Shaping a minibinder against a bacterial acyl-CoA thioesterase

An aspartate sits midway along a strand of this bacterial acyl-CoA thioesterase, a negative charge in a site otherwise rich in aromatic and aliphatic side chains. An 80-residue minibinder is modelled against that site.

Target sequence: MSDSFVRDYAVRFGEIDHAGVMYYPKFFDRMHRAFEDFWAEALGRDYHQILDVEGIGFPLVDIHSSFKKPYRFGDTIRVTINVERMGSRSIAFRYRLGAPEEDGARAEATLIVSVIDMKTFTPRALPDDYRATLERYQLEAE

Starting binder sequence: GIMPRMEFKPGNELDFDLQFFVYEEESTFDVRLNGELVHSKTYREKGMSELDVTVTLPRPKDTLIFEIDGQRLRIRLDLQ

In silico complex, binder last:
């Protein structure tokens, strides 16, 4: 059974539009924040260290996102990350945005990244410890 | 790769700040919305560059494609 990475985030006042809701594109900012937190918690590696020191980048090549329900001020956003697929130089992450007392998701997304060397901007393999970390979160094939 | 930052605005507008590397001495960054070219900019120097673009989403289901120098980002949005 694979693990899931889960983090709860408060909706902040500055993220609310004039109608009192946090609308769908703001969800991407939360997904990126959860992505950075994923590496810090699961691998023990700060994102700036990955990017600026180790020189490993994860540019997006595809985003497929579905949005069902917005959040309001005072809500808690529960972000769940799993790995849907892993290639030699690419990773498909599965995101679910829900709430602590809800079974369903308010938004779902698959984000596909390539793995690159930040000095040359060419494809590279994932280091072994990164790959081992991601394998713990890989969803089972159906 | 193309690195997007995006911010939703009122009226179904989406602001993008796109960061990317220009690999050729003359390159064109194309933005397509649902297959239609809606923005294009030519870069004449290699190196890190950026593009700010705003798009209006006409449907609940939209596809955006950003492309320069073989770097491609596809964003598919399904708004319910």
């Amino acid at each position: 059974m694979s693990d899931s990475f889960v983090r709860d985030y408060a909706v902040r006042f500055g993220e609310i539009d004039h109608a009192g809701v946090m609308y769908y594109p703001k969800f991407f900012d939360r997904m990126h924040r959860a992505f950075e937190d994923f590496w810090a918690e699961a691998l023990g590696r700060d994102y700036h260290q990955i990017l600026d020191v180790e020189g490993i980048g994860f540019p997006l090549v595809d985003i497929h996102s579905s949005f069902k329900k917005p959040y309001r001020f005072g809500d808690t956003i529960r972000v769940t990350i799993n790995v849907e697929r892993m290639g030699s130089r690419s990773i498909a992450f599965r995101y679910r945005l829900g709430a602590p007392e809800e079974d369903g998701a308010r938004a779902e997304a698959t984000l596909i990244v390539s793995v690159i060397d930040m000095k040359t901007f060419t494809p590279r393999a994932l280091p072994d410890d990164y790959r081992a970390t991601l394998e713990r979160y890989q969803l089972e094939a159906e | 790769g193309i690195m997007p930052r995006m911010e939703f605005k009122p009226g179904n507008e989406l602001d993008f700040d796109l960061q990317f590397f220009v690999y050729e001495e003359e390159s064109t960054f194309d933005v397509r919305l649902n297959g239609e070219l809606v923005h294009s900019k030519t870069y004449r120097e290699k190196g890190m560059s950026e593009l700010d673009v705003t798009v209006t989403l006409p449907r609940p289901k939209d596809t955006l494609i950003f492309e320069i120098d073989g770097q491609r980002l596809r964003i598919r949005l399904d708004l319910q």

The structures and effects on binding described here are a prediction model's presumably reasonable guesses, and none has been measured.

At the start, the binder's last strand pairs with the target's strand from V61 to F67 through backbone hydrogen bonds. Binder R74 and R76 form salt bridges with the aspartate, target D62. The binder's first strand lies against target L60, F28, P25 and Y23, while binder F21, Y23 and M48 gather around target F121. Each round mutates the best design so far, called the parent sequence.

1. What does E7H/R72E/L79E do? It ranks lower than the parent sequence and is dropped. Binder L79 had rested against target Y24 and F67, while binder E7 and R72 only grazed the target. A glutamate may be unwelcome beside those rings, but the mutant cannot be placed on the target with confidence, and no single mutation can be blamed.

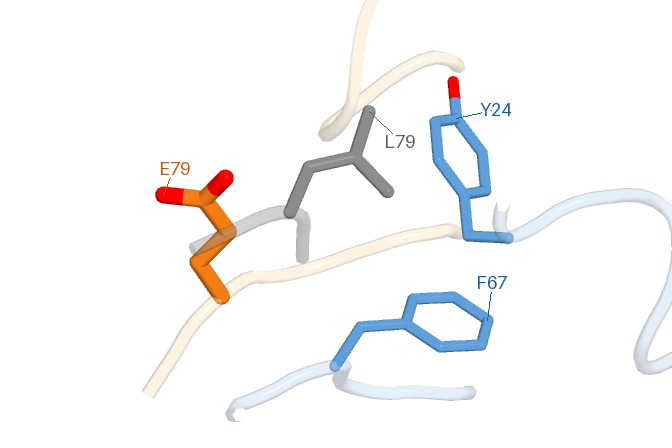
L79E beside target Y24 and F67, with the old side chain in gray, the new one in orange and target residues in blue. Only one of the repeated predictions is pictured each time, with dashes for its possible hydrogen bonds; the description keeps to bonds found in a majority of the models.

2. How does F21Y fare? It is predicted to be beneficial and joins the parent sequence. The phenylalanine lay against target F121, whereas the tyrosine has no consistent partner. Binder F8 moves from target Y23 to Y24, binder L14 leaves target P25, and binder Y23 loses its hydrogen bond to the target F121 backbone. These changes do not explain the gain.

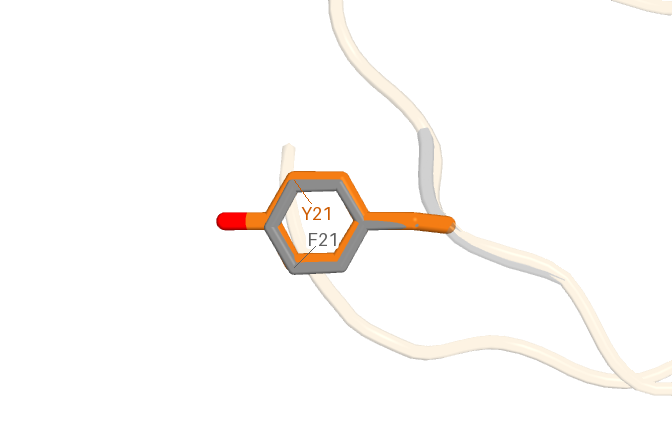
F21Y, with the old binder laid onto the new pose.

3. What about L73Y, in the pairing strand? The modelled interaction gets weaker, so leucine stays. Tyrosine touches the same target residues, L60, V61 and I63, but the binder shifts. Its first strand gains contacts while its I75 comes away from target I63, suggesting that the larger ring fits only by disturbing its neighbours.

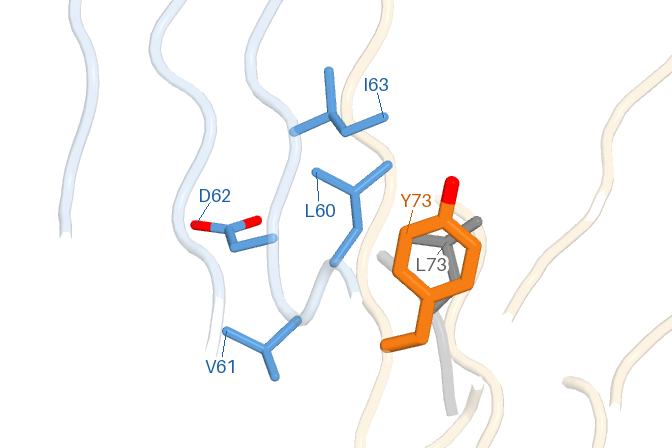
L73Y beside target L60, V61, D62 and I63.

4. What comes of R5Q/E50F/L77F? The set is predicted to weaken binding and is not kept. Binder F77 reaches target F28, where leucine only brushed target S65 and F67, but R5Q removes a salt bridge to target D29. Binder position 50 makes no lasting contact either way. The lost charge pair may outweigh the new packing, though the effects cannot be separated.

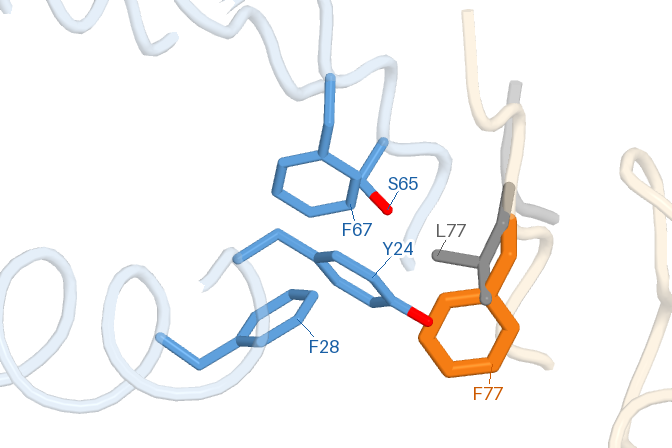
L77F among target Y24, F28, S65 and F67.

5. What happens when R74E reverses a charge? The design ranks far lower and is discarded. The arginine lay against target D62 and formed a salt bridge with it, whereas glutamate brings two negative charges together. The backbone hydrogen bond to target V61 also goes, leaving the one to I63. Repulsion probably loosens this end of the strand pairing.

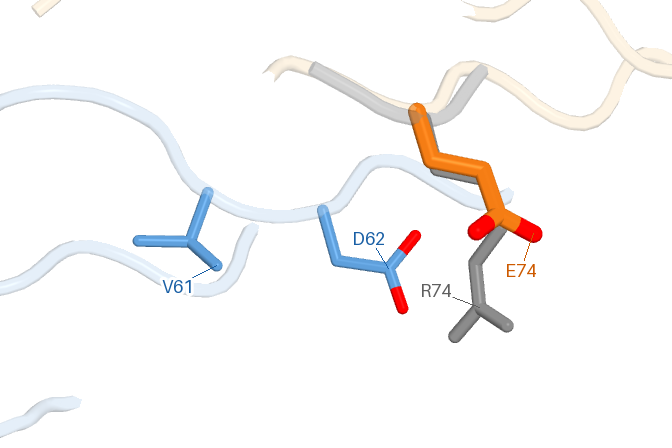
R74E beside target V61 and D62.

6. And R76S, further along the strand? It is predicted to be strongly deleterious, so the parent sequence stands. Serine keeps the backbone hydrogen bonds to target I63 and S65 but loses the salt bridge to D62 and the packing against H64, and the binder shifts. Backbone pairing alone apparently cannot replace the arginine's reach and charge.

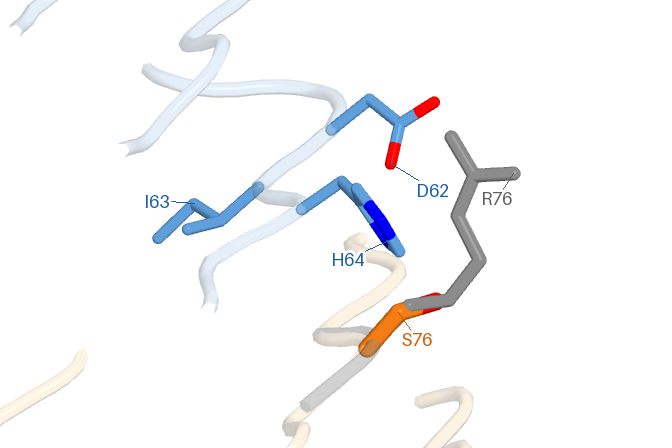
R76S beside target D62, I63 and H64.

7. How does R74K compare? It ranks lower, and arginine is retained. Lysine preserves the backbone bonds to target V61 and I63, yet neither lies against D62 nor forms a salt bridge with it. Added contacts around target F121 do not make up the difference. The aspartate seems to suit arginine's broad guanidinium group better than just any positive charge.

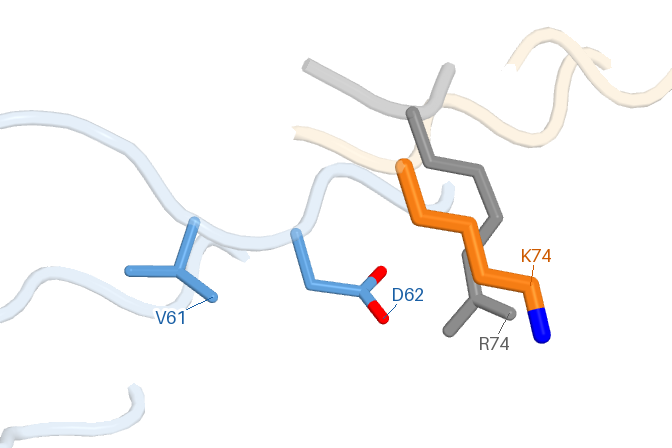
R74K beside target V61 and D62.

8. What does M3F do in the first strand? It is predicted to strengthen binding and is carried forward. Methionine had no settled contact, while phenylalanine nestles against target F58, P59, I116 and M118. Binder I2 gains a backbone hydrogen bond with target L60, binder F8 reaches target F28, and binder Y21 now meets target F121. A rigid ring on this hydrophobic patch plausibly anchors the start of the chain.

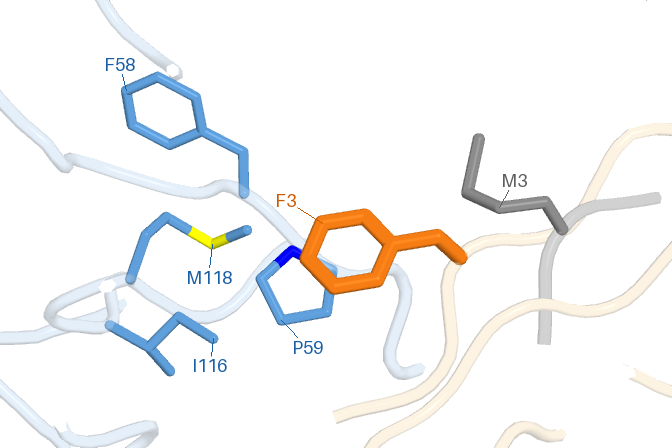
M3F among target F58, P59, I116 and M118.

9. Where does L79R land? It ranks higher and enters the parent sequence. Leucine touched target Y24 and F67, and arginine at this stage keeps only Y24, while binder L73 picks up target D62. Arginine can lie favorably against an aromatic ring, which glutamate does less readily, but the contacts give no clear reason for the improvement.

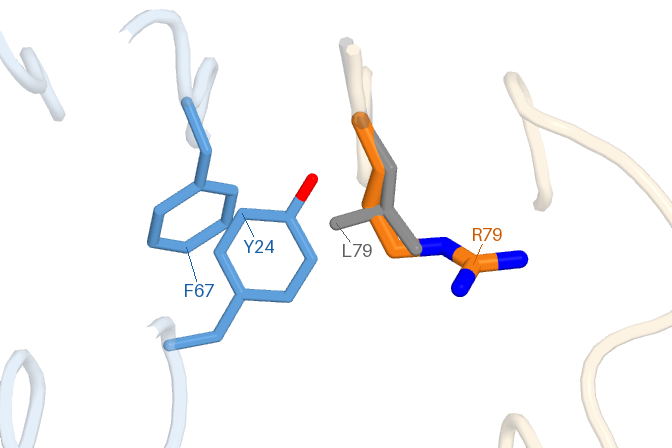
L79R beside target Y24 and F67.

10. What follows from P4D? The modelled interaction gets much weaker, so proline remains. Proline sat against target L60, which aspartate hardly reaches, and binder L73 loses its contact with target D62. The likely cost is trading a snug nonpolar contact for a charge beside a leucine.

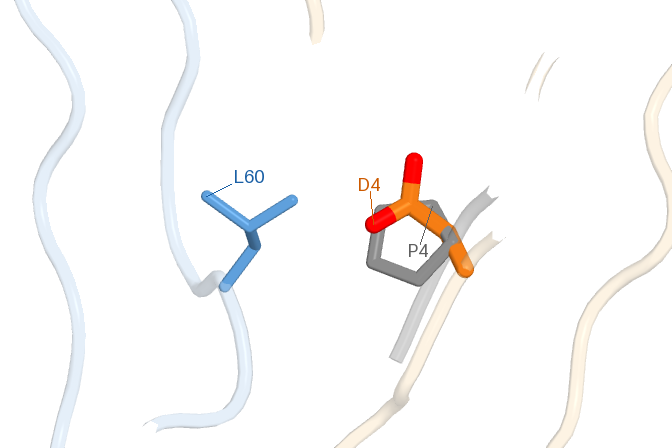
P4D beside target L60.

11. How does F16L/Y23F/E24K turn out? The combination is predicted to be beneficial, and all three mutations are kept. Binder F23 still rests on target F121, although without the hydroxyl it loses the hydrogen bond to that residue's backbone, which the parent sequence had regained. Binder positions 16 and 24 have no steady partner before or after, while binder L77 and R79 both gain target F67. The hydrogen bond looks dispensable here, but the credit belongs to the set.

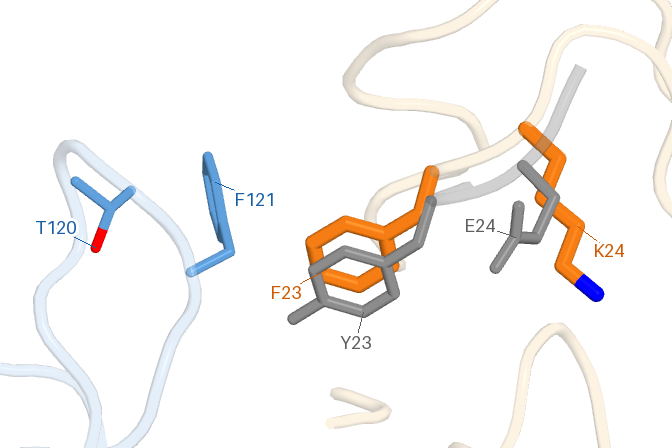
Y23F and E24K near target T120 and F121.

12. What is the effect of M6L? It is predicted to be neutral, and the parent sequence keeps methionine. Leucine holds on to target F28 but no longer reaches I63. Elsewhere, binder F8 gains target P25 and binder L77 loses target F67. Either hydrophobic side chain seems adequate here.

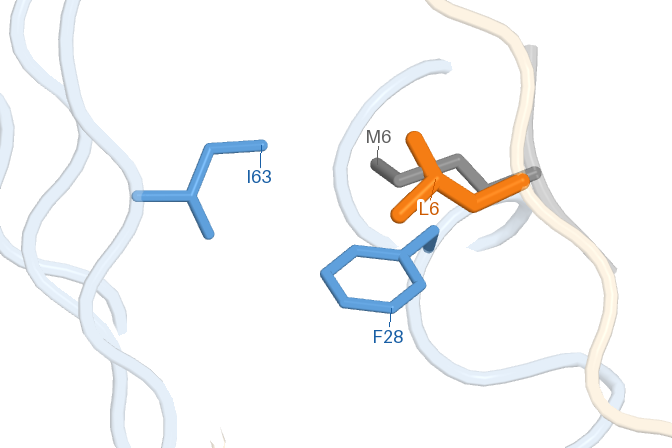
M6L beside target F28 and I63.

13. What does F3N bring? It is predicted to weaken binding greatly and is set aside. Asparagine makes no lasting contact with the patch that phenylalanine covered, target F58, P59, I116 and M118. Binder I2 also loses its backbone bond to target L60, and binder M6 and Y21 lose packing. A small polar group appears unable to hold this end in place.

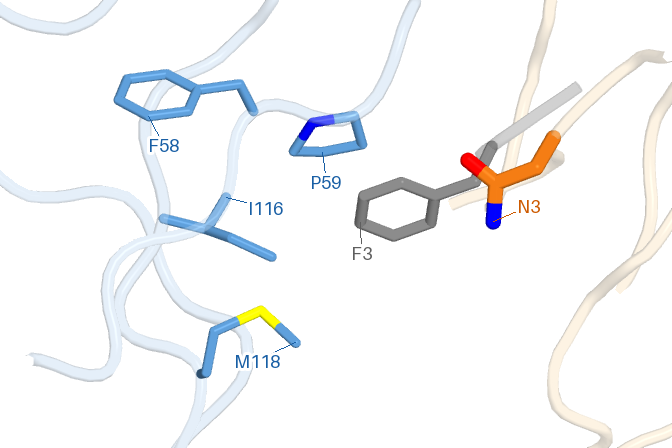
F3N among target F58, P59, I116 and M118.

14. What about P4F/Y21L/R72F? This design ranks far lower and is not carried forward. Binder F4 keeps target L60 and adds I63, binder L21 still touches target F121, and binder position 72 still only skims target L60 and V61. Amid some gains elsewhere, binder M6 loses target I63, binder E7 its salt bridge to target K26, and binder F8 target F67. The bulky ring at position 4 may displace the first strand, but this round does not isolate it.

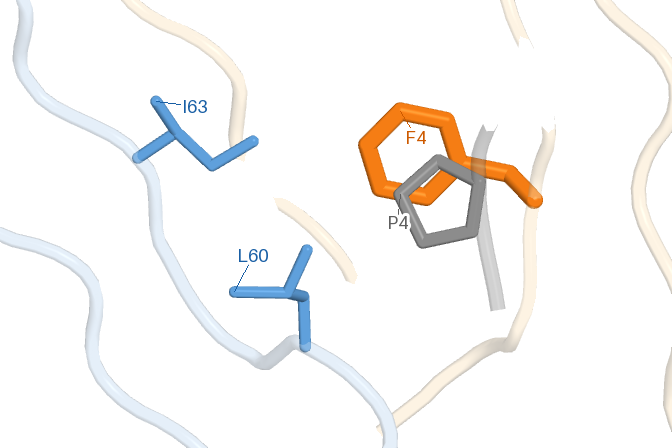
P4F beside target L60 and I63.

15. How does L14Q fare in the second strand? The modelled interaction becomes much weaker, and leucine stays. It only grazed target F28, and glutamine likewise only grazes target Y24 and P25, so direct contacts explain little. However, binder F3, E7 and F8 lose target F58, K26 and Y24, respectively. The leucine may support the binder's first strand from within the fold.

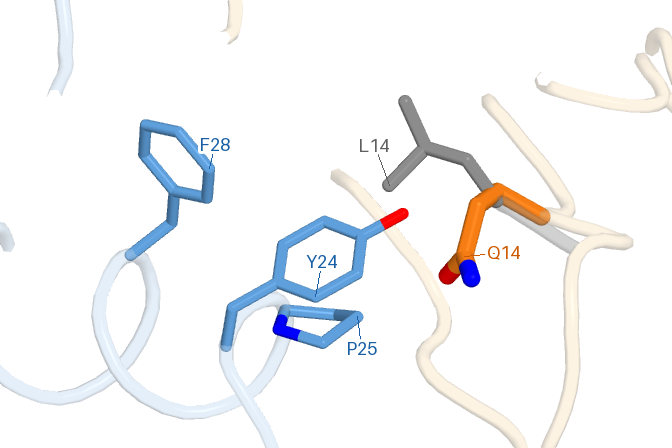
L14Q near target Y24, P25 and F28.

16. What happens with F3H? It is predicted to be strongly deleterious, so phenylalanine is kept. Histidine does not settle on target F58, P59, I116 and M118, and the backbone bond between binder I2 and target L60 disappears again. Taken with methionine and asparagine, this suggests that the patch needs a side chain that is both aromatic and hydrophobic.

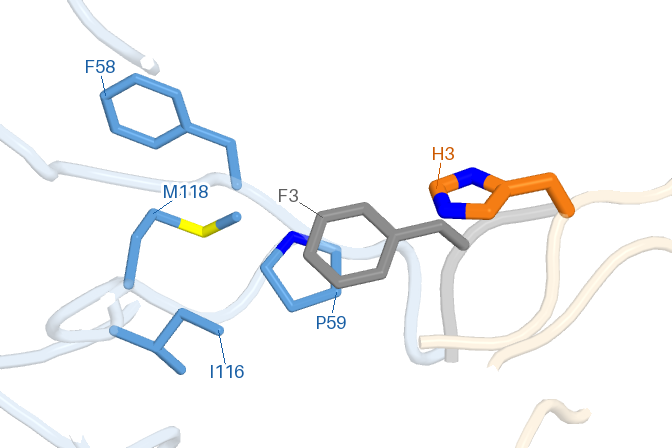
F3H among target F58, P59, I116 and M118.

The best design is the one from round 11, carrying M3F/F16L/F21Y/Y23F/E24K/L79R. It ranks far higher than the start, and its interface is predicted with confidence.

Final binder sequence: GIFPRMEFKPGNELDLDLQFYVFKEESTFDVRLNGELVHSKTYREKGMSELDVTVTLPRPKDTLIFEIDGQRLRIRLDRQ

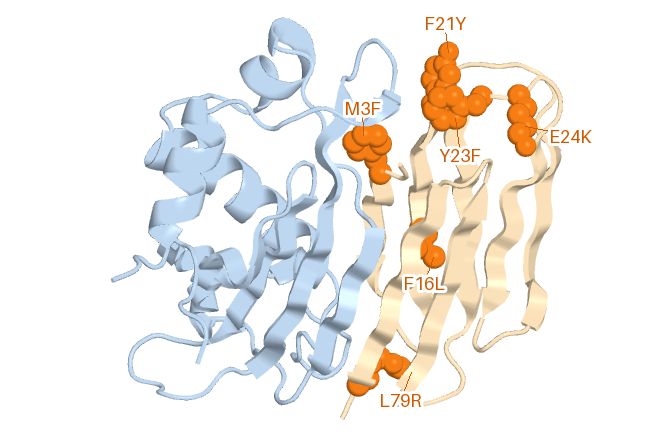
The final complex, with the target in pale blue, the binder in pale orange and side chains that differ from the start as orange spheres.

For this target, the predictions favor a binder strand paired with target V61 to F67, with arginines at binder positions 74 and 76 reaching target D62. They also favor phenylalanine at binder position 3 on the patch around target F58, proline at binder position 4 against target L60, and leucine at binder positions 14 and 73. Binder Y21, F23 and M48 surround target F121, and binder R79 lies against target F67, though the reasons for the gains there are less clear. Binder position 6 accepts methionine or leucine.

The predictions argue against replacing either arginine near target D62, above all with an acidic or short side chain. They also disfavor polar residues at binder positions 3, 4 and 14, and a bulky tyrosine at binder position 73.